# Fitting a minibinder to a Streptomyces cupin domain

The starting design is a 76-residue, four-helix minibinder that lays its second helix across a largely hydrophobic surface of a Streptomyces cupin domain-containing protein. Every structure and outcome here is computed, with no binding measurements behind it.

Target: MLVTEFSTEVVAASERFALWQGATEQSHMRNRLRSNDHNDFRARMRGLDLGEVQVSALAYPHLKIVRTAKLIRQSDPEVYQINFFLGGQGIVSLDRRDTTLSSGDFMVMDSSCPFQGDVLADPGRWSHVTVQCPRGLLPLPEKAAQHLLAVPISGRQAWAGCLLAG

Starting design: SFSVSLLKKAMSSDPDDIEESKFAMAIFVKLGKALLDDDTSEEEIKELYEEGKKEYEEYAEENGLDPEKFKKLFNS

Predicted starting complex, target first:
Amino acid sequence: MLVTEFSTEVVAASERFALWQGATEQSHMRNRLRSNDHNDFRARMRGLDLGEVQVSALAYPHLKIVRTAKLIRQSDPEVYQINFFLGGQGIVSLDRRDTTLSSGDFMVMDSSCPFQGDVLADPGRWSHVTVQCPRGLLPLPEKAAQHLLAVPISGRQAWAGCLLAG
Amino acid sequence: SFSVSLLKKAMSSDPDDIEESKFAMAIFVKLGKALLDDDTSEEEIKELYEEGKKEYEEYAEENGLDPEKFKKLFNS
């Protein structure tokens, strides 16, 4: 089990956003990124590599993420990505639906499906967890997974109270 | 309440598989929450991971589920 940490602040301000885009493409998947803070993108990532499963903690300011059909055709890792937000605010768009992000919610994404995200957070705080897992390893029926895409799942009720608090 | 309605629609497929997947995902999200704290050590992360594996095995036994379905998720 290996814990790694990465900060854009190790390079000059003008180089930080490009570094973040390359690092997240390497660790997660290829997306088109934009940010109002691209001229000085202060962000950090801490990763835990469990072999088939990757767990990451992220801190960043403003980030717009677009995963297009073209990008999927170029490179598709065929993973589910579970996203948990502890701070910040934003909107995720999938299949012409817009969903508001709420602190403490989970949201499941599929690397083979187009989506958009527009998130404003605080680069001084770890606020976003990703869990990335090959689709073949989760026992989700394909139909059930499709109903969960970009749908917020309350972490306070469904996950902490029923499944983990034993 | 909207989240509960959407979960009921998803559960129409195979509710035991959905609940297993949610339980496995929650264990990994718990690990990720520990990464949000700068003071959490690598040893604490390892302990949480081993606890999560044990919690899943107990969950599967209590519910008559095959723990081999998730074994690959917890091995590295």

The binder's M25, F28, V29 and L35 rest on the target's strands, while helices 1, 3 and 4 touch the surrounding surface. Each variant adds substitutions to the template, meaning the best design so far.

## Helix 2 and its neighbors

What do I18E, V29I and L36A do to binding? The original residues touch, respectively, the target's A144, its F84 and F106, and its L86, W126 and V129. Predicted binding strengthens, and this becomes the template. E18 has no steady partner, I29 keeps target F84, and A36 keeps target W126. Binder S21 gains a hydrogen bond to the backbone of target P139, and L35 reaches target G47 and A57, so the helix may seat better.

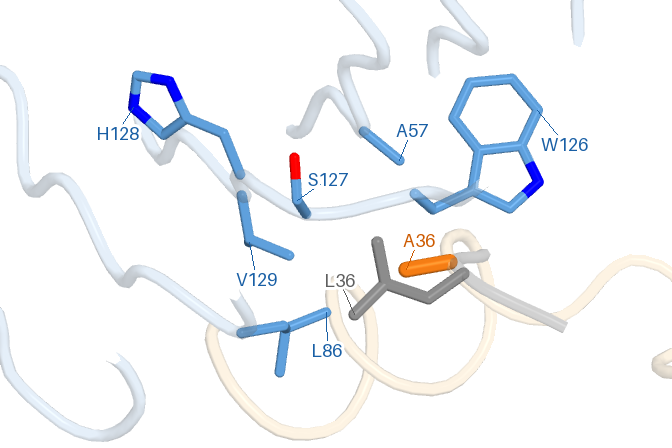
L36A near target L86, W126 and V129, with the old side chain gray, the new one orange and target residues blue. In every panel, a dashed line is a polar contact in that particular model; some don't hold up in repeat predictions, and the text doesn't count them.

How should A26L, L35Q and A36N fare? A26 touches target L163, A36 touches target W126, and L35 covers target R46 to L48 and V55 to A57. Binding is likely much impaired. No reliable pose emerges, perhaps because polar amides suit this greasy surface poorly.

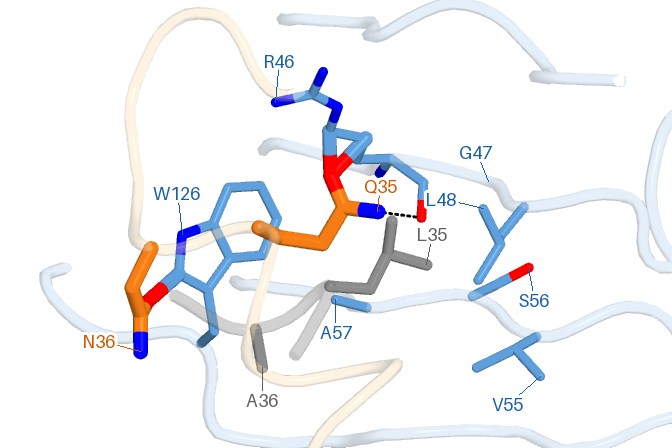
L35Q and A36N near target R46, V55 and W126.

Are A10F, E42Q and F74M positive, negative or null for affinity? A10 has no steady partner, E42 touches target V3, and F74 grazes target L50. Strongly negative, most likely. F10 reaches target I82 and F106 as the binder shifts and M25 loses target I82. The new ring may compete with helix 2 for that patch.

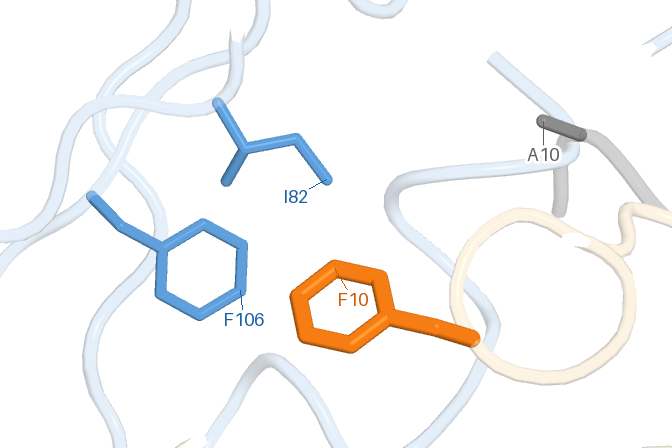
A10F near target I82 and F106, with the old binder overlaid on the new pose.

What follows from L7E, E42K and Y49W? L7 now has no steady partner, E42 meets target V3, and Y49 lies against target M1 and L50. Predicted binding is about unchanged, so the template stays. Despite a shifted pose, K42 and W49 keep the same partners, suggesting that this edge accepts a charge reversal and a larger ring.

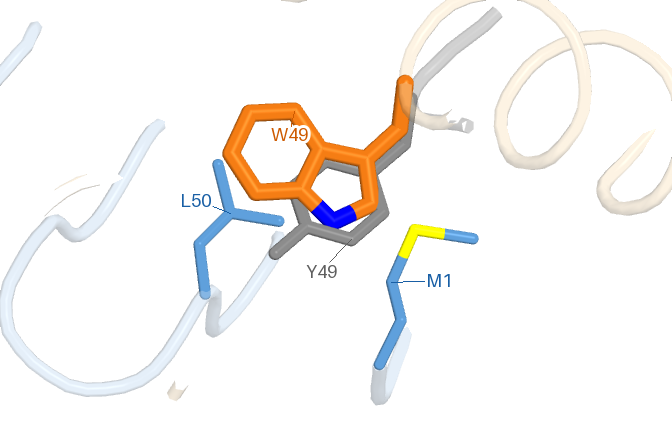
Y49W beside target M1 and L50.

## The end of helix 2 and the adjoining loop

What can we expect from A10L, G32W and L35Y? A10 lacks a steady contact, G32 skims target V55 and V129, and L35 nestles around target R46 and V55. Binding is likely far weaker. The complex has no dependable pose, plausibly because two large rings cannot fit where the helix hugs the strands.

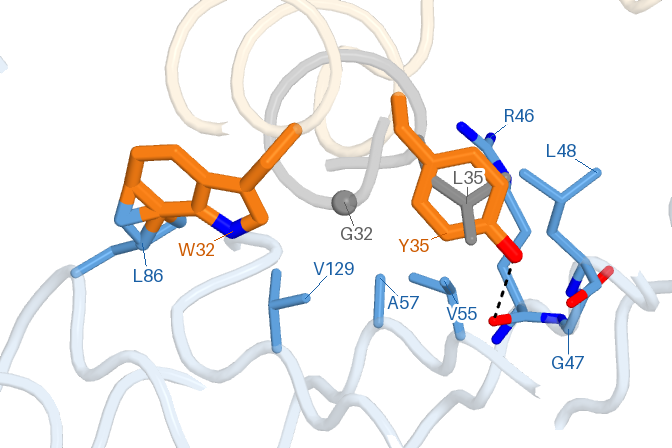
L35Y and G32W near target R46, V55 and V129.

How do F28L, D38Y and L73K rate? F28 touches target L50, V53, V55 and V131, and L73 touches target L137. D38 pairs with target R44 and hydrogen-bonds to target W126, but sits near the like-charged target E5. Null for affinity, most likely. L28 and K73 lose steady contact, while Y38 lies against target E5, R44 and R46. As the pose moves, binder S3 finds target L50 and V53, which may help offset the losses.

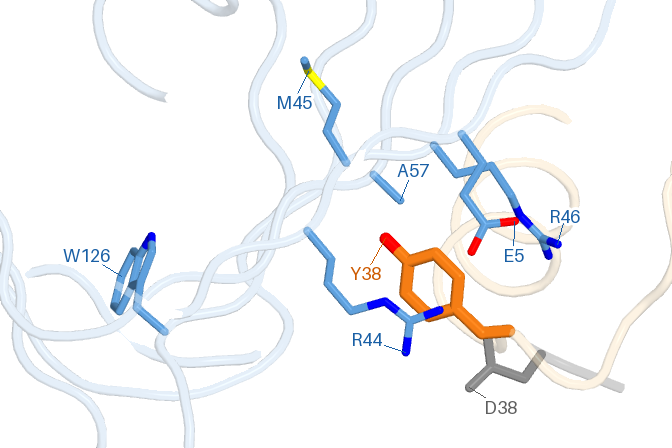
D38Y among target E5, R44, R46 and W126.

What consequence do G32L, K33T and L35N have? G32 grazes target V55 and V129, K33 rests on target F84, and L35 covers the strands near target R46. Modelled binding weakens sharply. No credible pose appears; crowding at 32 and lost hydrophobic packing at 35 could both contribute.

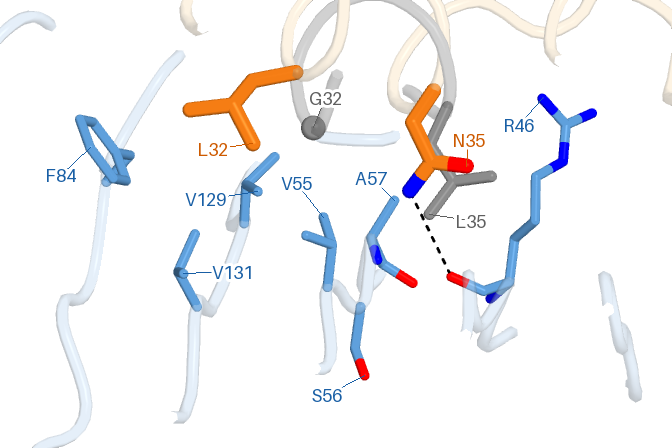
L35N and G32L near target R46, V55 and V129.

Where do S12A, K33R and K69M leave binding? S12 has no steady partner, K33 touches target F84, and K69 brushes target L137 and P139. It is likely comparable to the template's. R33 adds target L86 and M69 settles against target L137 and P139, but these extra contacts apparently add little.

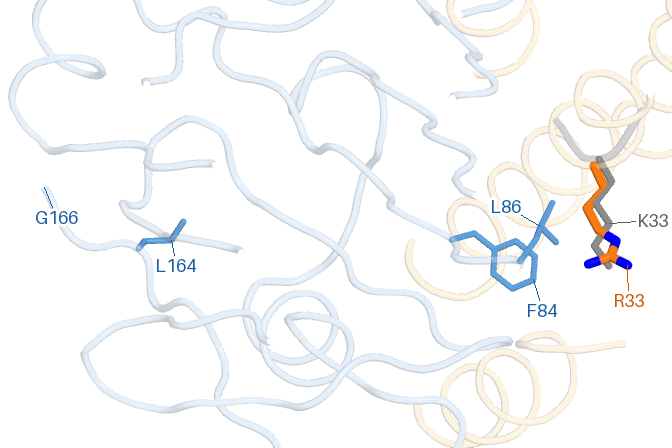
K33R beside target F84 and L86.

Are S12F, G32L and A36F a gain, a loss or neither? S12 makes no steady contact, G32 lies just off the target's strands, and A36 touches target W126. A large loss of affinity, most likely. No trustworthy pose forms. Bulk at 32 and 36, one helical turn apart, may prop the helix away from the target.

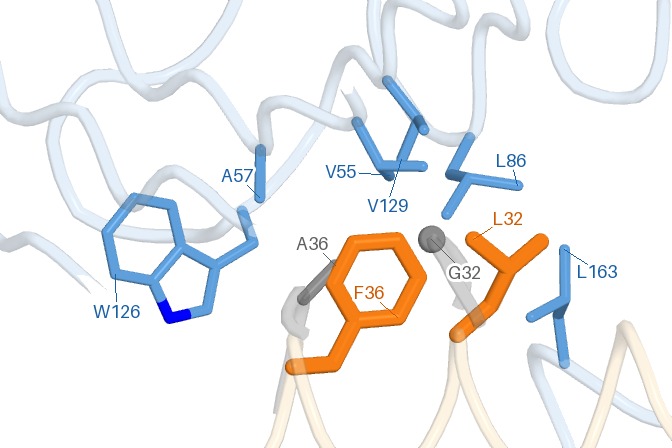
A36F and G32L near target V55, W126 and V129.

## The central patch and helix 3

What effect do E20F, I29L and E42M have? E20 grazes target P139, I29 touches target F84, and E42 touches target V3. Predicted binding weakens. F20 meets target P139 and M42 keeps its partner, but L29 trades target F84 for W159 and L163. The binder shifts and S21 loses its hydrogen bond, suggesting a poorer seat for helix 2.

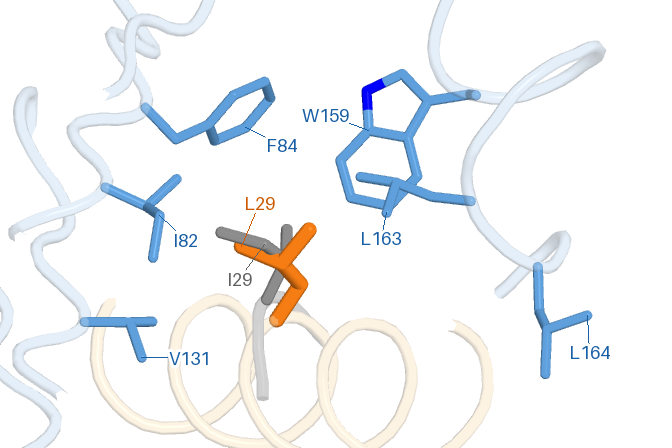
I29L among target F84, W159 and L163.

What is the outlook for I29P, L35V and Y49R? I29 meets target F84, L35 spans the strands around target R46 and V55, and Y49 touches target M1 and L50. Binding is likely much impaired. V35 keeps the backbone hydrogen bond to target R46 but misses target G47 and S56, while R49 swaps target M1 for L2. P29 still touches target F84, though proline may distort the helix.

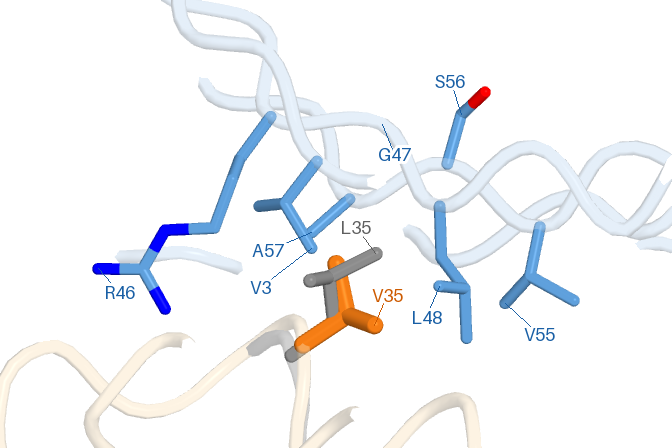
L35V near target R46, G47, V55 and S56.

How do S3M, D38E and I45F rate for affinity? S3 lacks a steady partner, D38 engages target R44 and W126, and I45 touches target L48. Strongly negative, most likely. M3 reaches target L50, F45 keeps target L48, and E38 retains the salt bridge but loses target W126. Tyrosine was tolerated at 38, so the cause may lie more in the shifted pose, which takes M25 off target I82.

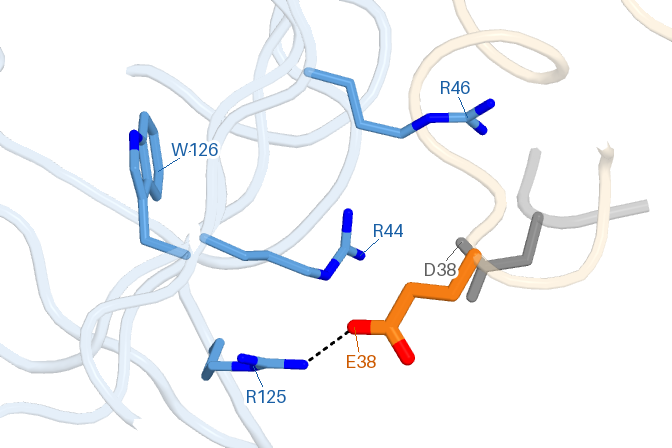
D38E beside target R44 and W126.

## The outer helices and the target's loops

What do L6R, A10G and E19Q do to binding? L6 brushes target H147, and the other two have no steady partners. Predicted binding is about the same. None of the replacements makes a steady contact, which probably explains the tolerance, although the pose moves and L35 loses target G47 and A57.

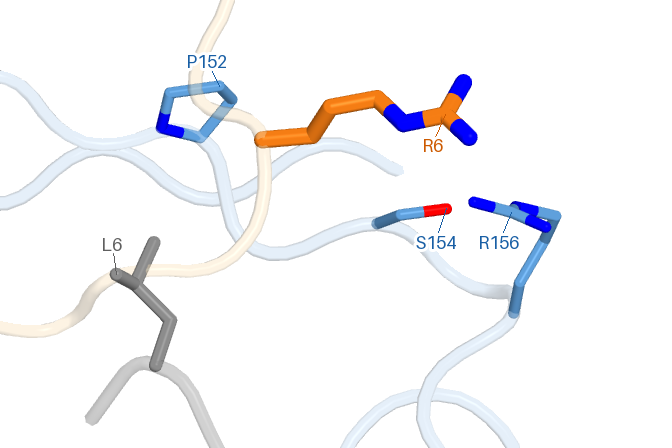
L6R with target P152, S154 and R156, the old binder overlaid on the new pose.

How should S21T, K72R and N75G compare? S21 hydrogen-bonds to the backbone of target P139 and L140, K72 touches target L137, and N75 touches target G51. Binding is likely improved, and this becomes the template. T21 keeps the bond to target P139 and packs against target L138, R72 forms a salt bridge with target E52, and G75 bonds backbone to backbone with target L50. Binder K69 also gains a bond to the backbone of target L137. Together these plausibly secure the rim of the hydrophobic patch.

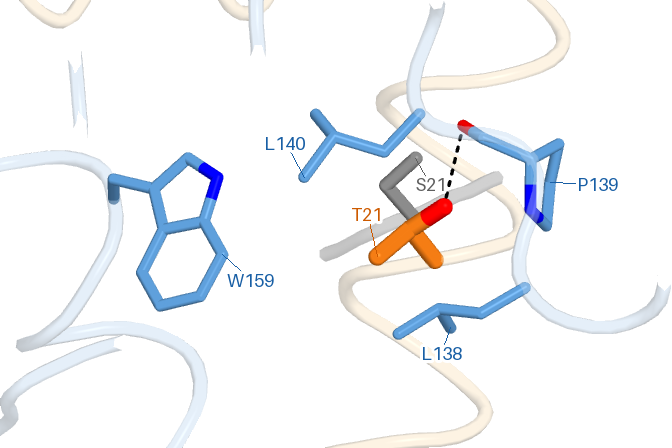
S21T beside target L138, P139 and L140.

Do L6T, A10L and D17L help, hurt or neither? L6 skims target H147, A10 now touches target A144 and L148, and D17 touches target P139. Neither, most likely. The pose shifts and none of the new residues holds a steady contact, so the old contacts seem dispensable.

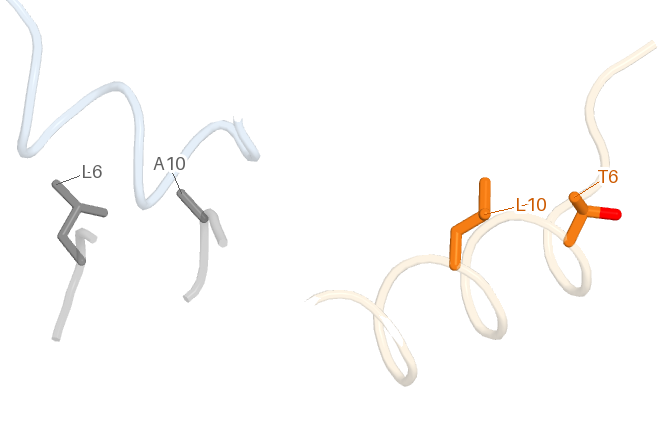
A10L and L6T, with the old binder overlaid on the new pose and no target residue close enough to draw.

What comes of F2M, E18D and R72Q? F2 has no steady partner, E18 grazes target W159, and R72 meets target E52 and L137. Modelled binding weakens. M2 and D18 make no steady contact, while neutral Q72 keeps target L137 but loses the salt bridge, the likeliest cause.

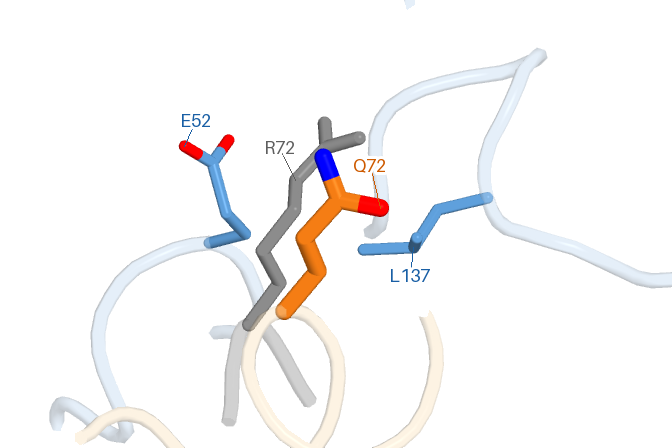
R72Q near target E52 and L137.

What should we expect of L6H, L31R and G32L? L6 brushes target H147, L31 rests on target L48, and G32 skims target V55, A57 and V129. Binding is likely far weaker. R31 loses its partner, and L32 reaches target F84, V129 and V131 while M25 loses target I82 and V131. The leucine seems to gain contacts by displacing the helix.

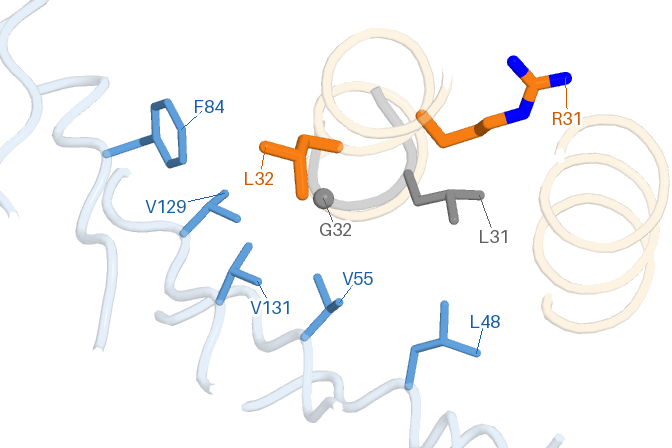
G32L and L31R near target L48, F84, V129 and V131.

## The whole interface

The best design carries I18E, V29I, L36A, S21T, K72R and N75G. It is predicted to bind far better than the starting design, with a confidently modelled interface.

Final design: SFSVSLLKKAMSSDPDDEEETKFAMAIFIKLGKALADDDTSEEEIKELYEEGKKEYEEYAEENGLDPEKFKRLFGS

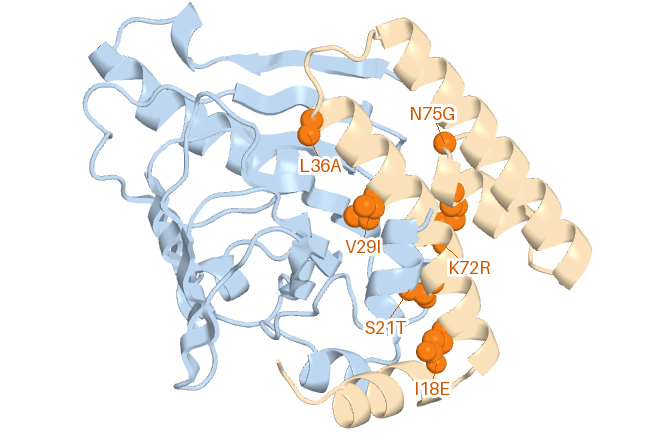
The final complex, with the target pale blue, the binder pale orange and side chains that differ from the start as orange spheres.

The predictions favor a hydrophobic face on helix 2, with M25 against target I82 and V131, I29 against target F106, L31 against target L48, and L35 beside target R46 and V55. Around it they favor polar anchors: T21 to the backbone of target P139, R72 to target E52, and G75 to the backbone of target L50. Positions 6, 28 and 38 appear more forgiving.

The models also favor glycine at 32 and alanine at 36, where the helix runs close to the strands. Avoid enlarging G32, replacing L35 or putting proline into helix 2, since every such variant is predicted to be far worse. Because substitutions always come in groups, these preferences for individual positions remain inferences.